# Residue replacements in a minibinder against a GH25 lysozyme

The target is a GH25 family lysozyme from Ruminococcus sp. 210702-SL.1.03.

Target sequence: MQIGYGRYAGQIDKTFARNYSECKKHGIPCGGYWFSYATTADEARAEAKCCIAAIKGKQFEYPIYFDVEGKSLVGKTGVSAMCKAFCEELEKAGYFAGIYMSR

Starting binder: QGPFFAIPYGNSPAMQERLAARTGLRPSTELFDRDDEPLLRVRIRDADGNVRERTVPLSDAAADPEVREFAYRIAQ

Backbone model:
């Protein structure tokens, strides 16, 4: 399920709370993704902190994914550092982390 | 838009232990740049100690059959 986006407080997907509640009510394993607008590792780390604040007190069976579908992955420097920064912050907070992309 | 692809990260020792307990596999994922090209390296150590490794451009990862198999095995 989408959790939210970006690096500013309160940018949570309006369906997130309901979708999470429905997963737990029905015993459905859940994970989430955060849509990235970051252009630097520092911005990606800020996005991770916003994501962690949004999911505080919740439990996920699948990873929390850094959604890079909006980014160029060919010849683009800095994408690797952004992915590392986000995923490292999620892991420090105790969540499984991952990368979400289009094929 | 094509189909989406998701790959677990799993690089901290604590996360690797939790994944191994759940799946029997010790995955790790590494991202780095080579000649200004972002690369993804995936590695799995199984319960028998066998190691498999694959490195591809990040832009190719979603279509790579071995990376897709890696993602499938650790999503269990």
């Amino acid at each position: 399920m989408q959790i939210g986006y970006g690096r500013y407080a309160g940018q949570i997907d309006k369906t997130f709370a309901r979708n999470y509640s429905e997963c737990k009510k029905h015993g459905i394993p859940c994970g989430g993704y955060w849509f990235s607008y970051a252009t630097t590792a520092d911005e990606a780390r800020a996005e991770a902190k916003c994501c962690i604040a949004a999911i505080k007190g919740k439990q996920f069976e699948y990873p929390i994914y850094f959604d890079v579908e909006g980014k160029s992955l060919v010849g683009k420097t800095g994408v690797s550092a952004m992915c590392k920064a986000f995923c490292e912050e999620l892991e420090k907070a105790g969540y499984f982390a991952g990368i979400y992309m289009s094929r | 838009q094509g189909p989406f692809f998701a790959i677990p990260y799993g690089n901290s020792p604590a996360m690797q232990e939790r994944l191994a307990a759940r799946t029997g596999l010790r995955p790790s994922t590494e991202l780095f740049d080579r000649d200004d090209e972002p690369l993804l390296r995936v590695r799995i150590r199984d319960a028998d100690g066998n190691v498999r490794e694959r490195t591809v451009p990040l832009s190719d990862a979603a279509a790579d059959p071995e990376v897709r198999e890696f993602a499938y095995r650790i999503a269990q």

All structures and outcomes described here are computed predictions, not laboratory measurements.

## Round 1: L19M

Leu19, in the binder's first helix, rests against the target's Phe96. Replacing it with methionine makes the design more likely to bind, by the model, so L19M enters the incumbent, the best design so far.

Met19 keeps the Phe96 contact, and its flexible chain may fit the aromatic ring more comfortably. Farther away, binder Asp36 moves from the target's Thr77 to Lys76, where it forms a backbone hydrogen bond, and binder Pro38 meets target Val79. The benefit therefore need not be local.

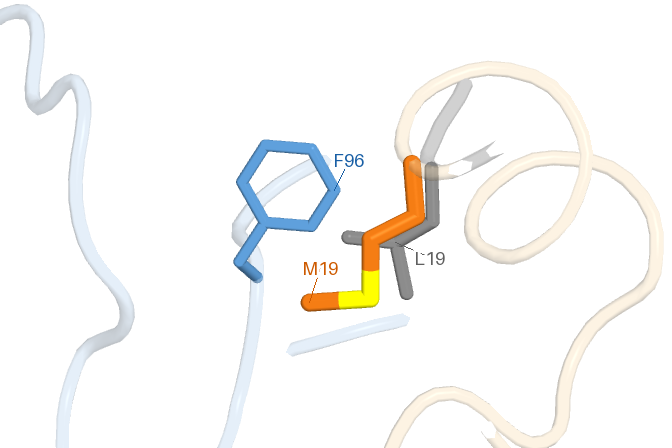
L19M beside the target's Phe96, with the old side chain in gray, the new one in orange and target residues in blue. Throughout, dashed lines are the polar contacts of just the one model drawn; the text counts only contacts that most of the models share.

## Round 2: L31V

Leu31, on the binder's second strand, lies against the target's Ser80, Cys83 and Ile99. With valine here the design ranks lower, and the incumbent stays.

Val31 still touches Ser80 and Cys83 but no longer reaches Ile99. The backbone hydrogen bonds from binder Phe32 to target Ser80 and from binder Asp36 to target Lys76 also disappear. Valine is a carbon shorter than leucine and probably underfills this largely nonpolar patch.

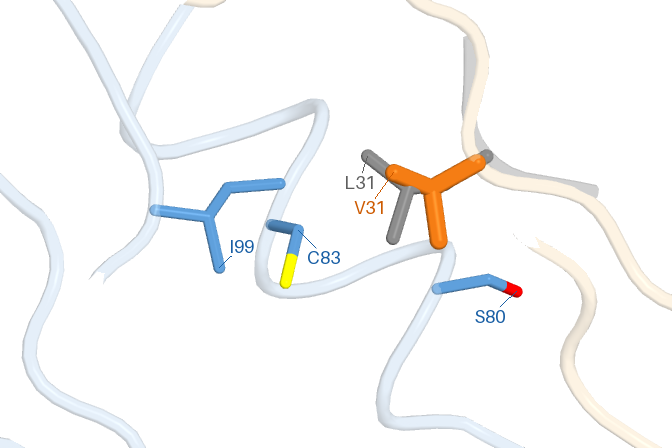
L31V with the target's Ser80, Cys83 and Ile99.

## Round 3: A61V

Ala61, in the binder's second helix, only grazes the target's Met101. A valine in its place is expected to hurt badly and is not kept.

Val61 makes no lasting target contact, and backbone hydrogen bonds vanish across the interface: binder Pro3 to target Arg103, binder Gly10 to target Glu91, and binder Phe32 to target Ser80. Valine is bulkier than alanine and less suited to helices, so it may disturb the binder's own packing and shift several contacts at once.

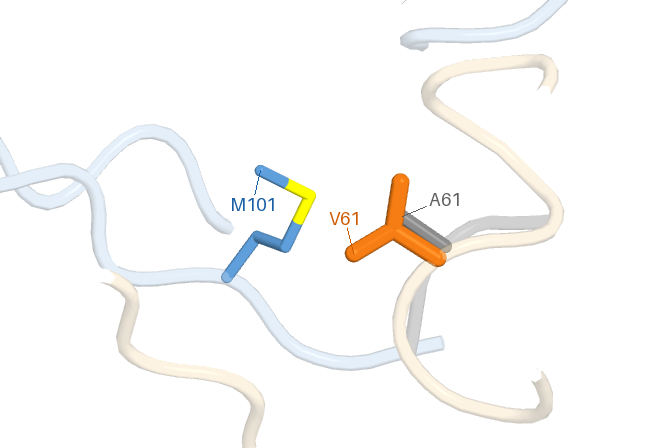
A61V near the target's Met101.

## Round 4: M15H

Met15, in the binder's first helix, packs against the target's Glu91, Gly94 and Phe96. Histidine leaves the design less likely to bind, by the model, so methionine remains.

His15 holds only Phe96. Nearby, binder Met19 loses its Phe96 contact, and binder Arg18 moves its hydrogen bond from the backbone of target Gly94 to that of Glu61. A rigid, polar ring seems unable to follow this surface as methionine does.

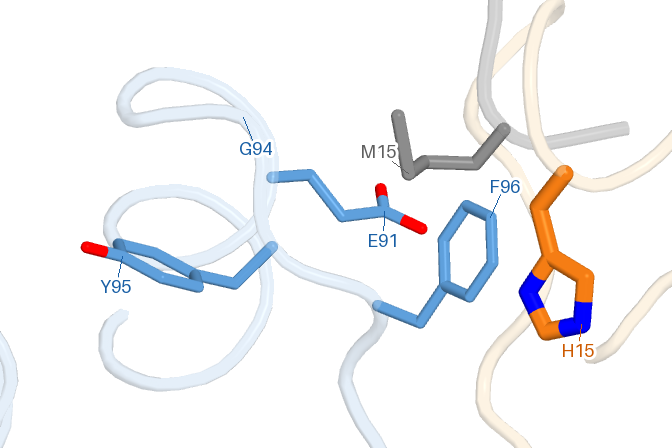
M15H with the target's Glu91, Gly94, Tyr95 and Phe96.

## Round 5: G10A

Gly10, in the loop after the binder's first strand, hydrogen-bonds through its backbone to the target's Glu91. The alanine version ranks higher and becomes the incumbent, carrying L19M and G10A.

Ala10 loses that bond and merely brushes Glu91. Binder Ile7 gains packing against target Ile99, while binder Asp36 loses its backbone bond to target Lys76. These trades do not clearly explain the gain. One possibility is that alanine, which allows fewer backbone conformations than glycine, steadies the loop.

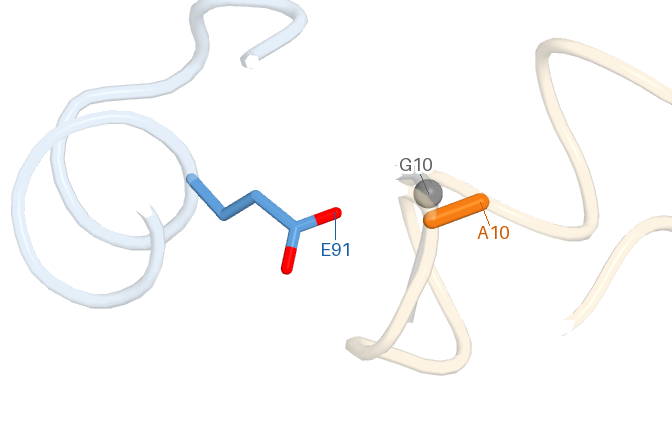
G10A beside the target's Glu91.

## Round 6: L31V

Valine is tried at binder position 31 in the new incumbent, where Leu31 touches the target's Ser80, Cys83, Lys84 and Ile99. The replacement is again expected to hurt, and leucine stays.

Val31 retains only Ser80, and binder Ile7 also comes away from target Ile99. A similar result in both backgrounds strengthens the inference that this position needs a longer reach.

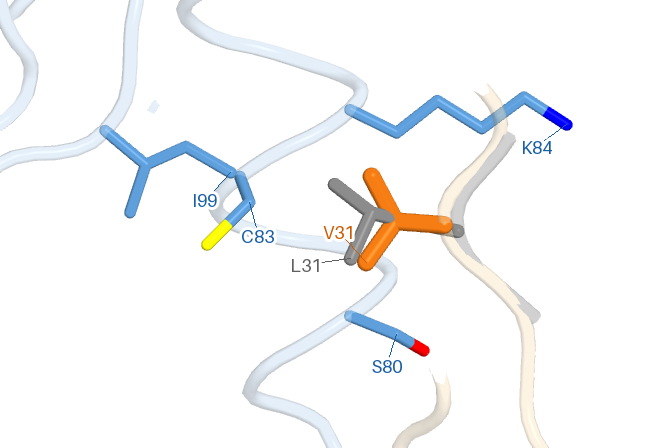
L31V with the target's Ser80, Cys83, Lys84 and Ile99.

## Round 7: R68Y

Arg68, in the binder's third helix, sits close to the target's Arg103, pairing positive charge with positive charge. Changing it to tyrosine produces a design that ranks lower and is set aside.

Tyr68 removes the like-charge pair but finds no stable target contact. The contacts do not account for the loss, though arginine may support the binder's own helix. Removing an apparent repulsion does not guarantee a better design.

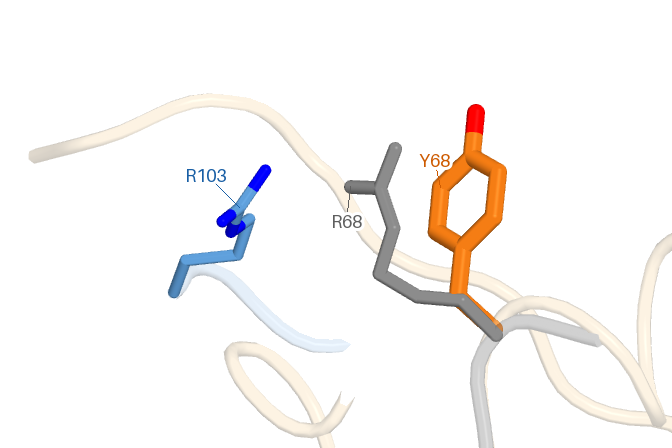
R68Y near the target's Arg103.

## Round 8: D36E

Asp36, in the loop between the binder's second and third strands, touches the target's Thr77. With glutamate, the design is about as likely to bind, by the model, and the incumbent is unchanged.

Glu36 packs against target Lys76 instead and forms a backbone hydrogen bond with it. Aspartate made the same contacts in round 1, so the extra length probably offers little that is new.

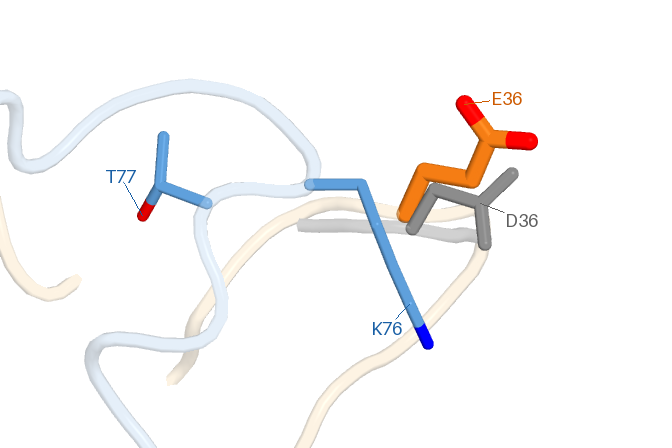
D36E with the target's Lys76 and Thr77.

## Round 9: F4G

Phe4, just before the binder's first strand, packs against the target's Glu69 and Tyr100. Removing its side chain is expected to help, and F4G joins L19M and G10A in the incumbent.

The backbone of Gly4 now hydrogen-bonds to target Tyr100 and Arg103, and that of binder Gly2 also bonds to Tyr100. Binder Pro3 gives up its bond to Arg103, while binder Ile7 shifts its packing from target Ile99 to Met101. Glycine's small size and flexibility probably let the chain settle closer, with backbone bonds outweighing the lost aromatic packing.

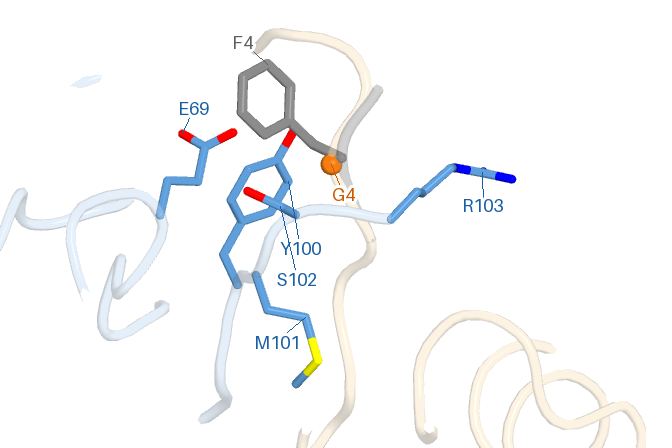
F4G with the target's Glu69, Tyr100, Met101, Ser102 and Arg103.

## Round 10: G2L

Gly2, near the binder's N-terminus, has a backbone hydrogen bond to the target's Tyr100. A leucine here ranks about level with the incumbent and is not adopted.

Leu2 lacks the bond and makes only marginal contact with target Glu69. This suggests that the Gly2 bond is dispensable and was not the main source of the gain in round 9.

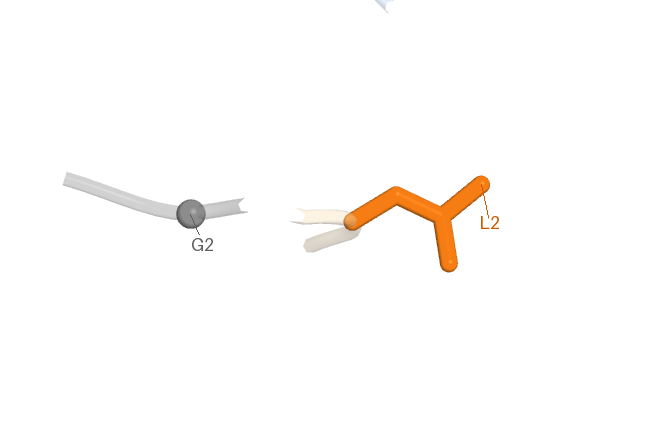
G2L, with the old binder laid onto the new pose and no target residue close enough to draw.

## Round 11: Y9E

Tyr9, just past the binder's first strand, packs against the target's Cys87, Glu91 and Ala97 and shares a backbone hydrogen bond with Ala97. Glutamate makes the design far less likely to bind, by the model, and is rejected.

Glu9 keeps the backbone bond and the Cys87 contact, but brings a negative charge close to Glu91. Binder Asn11 loses its backbone bond to that same target residue. Charge repulsion, together with reduced nonpolar packing, is the likely cause.

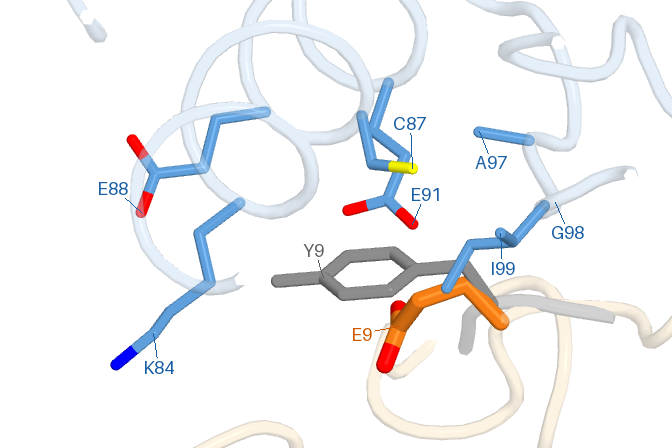
Y9E with target residues including Cys87, Glu91 and Ala97.

## Round 12: L31F

Binder Leu31, now touching the target's Cys83, Lys84 and Ile99, is replaced by phenylalanine. This is expected to make little difference, so leucine is retained.

Phe31 holds Cys83 and Ile99 and exchanges Lys84 for Ser80. Elsewhere, binder Pro8 gains contact with target Phe96 while binder Arg18 loses its hold on target Gly94 and Phe96. Unlike valine, both leucine and phenylalanine reach Ile99, which suggests that a long enough hydrophobic side chain suffices and extra bulk adds little.

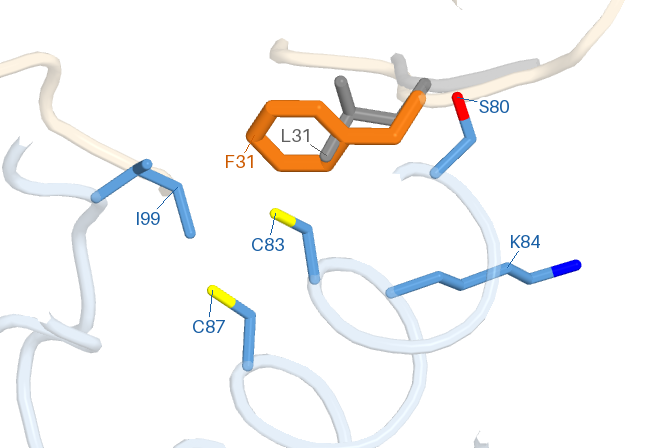
L31F with the target's Ser80, Cys83, Lys84, Cys87 and Ile99.

## Round 13: R18N

Arg18, in the binder's first helix, hydrogen-bonds to the backbone of the target's Gly94 and leans on Phe96. The asparagine variant ranks far lower, leaving the incumbent in place.

Asn18 touches Phe96 but loses the Gly94 bond, probably because it is too short, and binder Ile7 loses target Met101. Yet the Gly94 bond also vanished in round 12 without an overall penalty. The loss of positive charge, or asparagine's poor fit to helices, may therefore contribute.

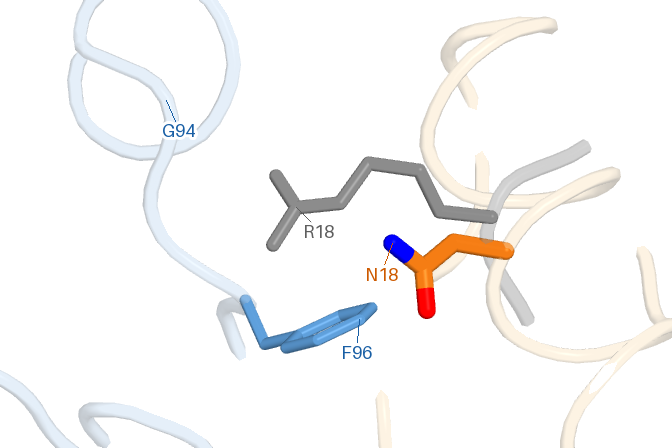
R18N with the target's Gly94 and Phe96.

## Round 14: D36G

Binder Asp36, which in this incumbent rests on the target's Lys76, becomes glycine. The design ranks about the same, and aspartate stays.

Gly36 only skims target Gly75 and Lys76, while neighboring binder Glu37 gains a hydrogen bond to the Gly75 backbone. Since neither lengthening nor removing the side chain matters much, it probably contributes little.

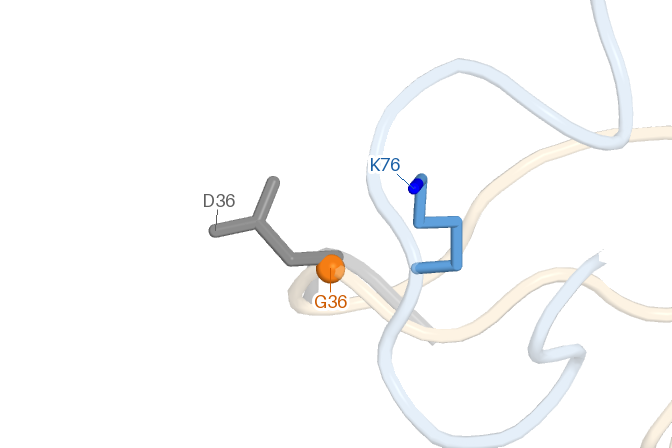
D36G beside the target's Lys76.

## Round 15: Q1E

Gln1, the binder's first residue, packs against the target's Tyr33 and Tyr100 and hydrogen-bonds to Asp67. Glutamate is expected neither to help nor to hurt appreciably, and is not carried forward.

Glu1 has no persistent target contact, perhaps because Asp67 repels it. Contacts at a mobile chain end may be worth little, or gains elsewhere, such as a hydrogen bond from binder Ser12 to target Glu91, may compensate.

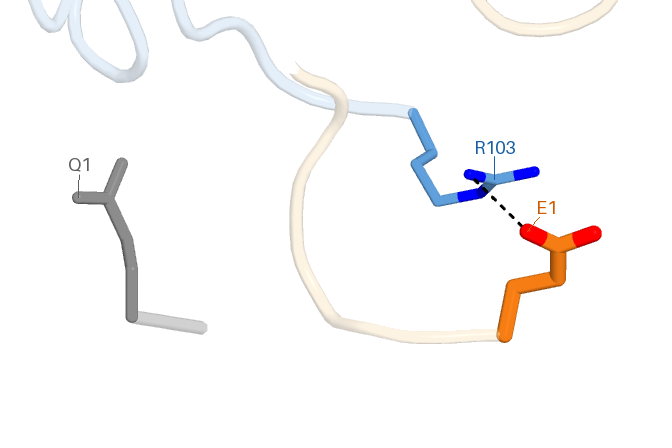
Q1E near the target's Arg103, with the old binder laid onto the new pose.

## Round 16: Y9M

Binder Tyr9, packed against the target's Cys87, Glu91 and Ala97, is replaced by methionine. By the model, binding is about equally likely, and the incumbent keeps tyrosine.

Met9 preserves the backbone bond to Ala97 and packs against target Cys87, Ala97, Gly98 and Ile99. Binder Asn11 and Ser12 gain side-chain hydrogen bonds to target Glu91. Set beside Y9E, this suggests that the site needs a sizable uncharged side chain, though not necessarily an aromatic one.

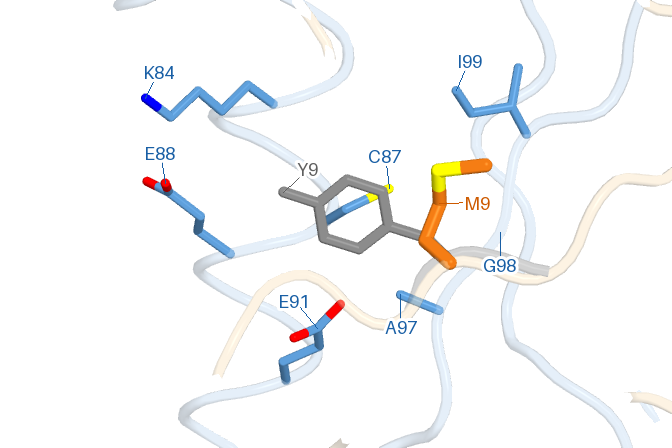
Y9M with target residues including Cys87, Ala97, Gly98 and Ile99.

## The resulting design

The best design overall carries F4G, G10A and L19M. It ranks far higher than the starting binder, and its interface is predicted with confidence.

Final binder: QGPGFAIPYANSPAMQERMAARTGLRPSTELFDRDDEPLLRVRIRDADGNVRERTVPLSDAAADPEVREFAYRIAQ

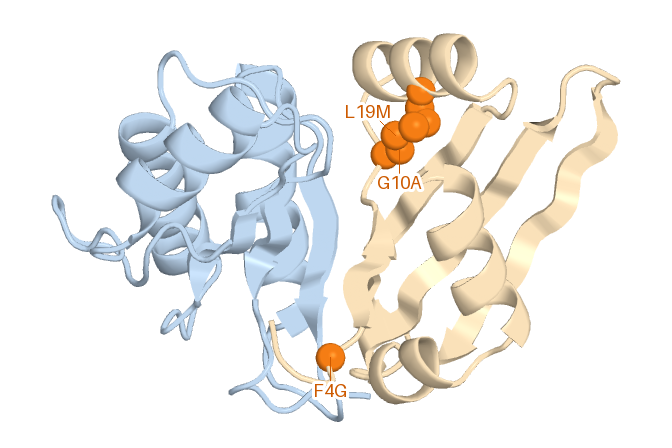
The final complex, with the target in pale blue, the binder in pale orange and the side chains that differ from the start as orange spheres.

## What this target wants from a binder

The predictions favor a binder that pairs with the target's exposed strand, through backbone bonds from binder Phe5, Ile7 and Tyr9 to target Met101, Ile99 and Ala97. Glycine is preferred to phenylalanine at binder position 4, where the backbone can meet target Tyr100 and Arg103.

Flanking side chains carry much of the rest. Near target Cys87 and Glu91, binder position 9 suits tyrosine or methionine, followed by alanine at 10. Around target Gly94 and Phe96, the model favors methionine at binder positions 15 and 19 and arginine at 18. Binder position 31 calls for leucine or phenylalanine, long enough to span target Cys83 and Ile99.

The predictions argue most strongly against an acidic residue at binder position 9, asparagine at 18 and valine at 61. They also disfavor histidine at 15, valine at 31 and tyrosine at 68. Binder positions 1, 2 and 36 tolerate the replacements tried, with no predicted gain.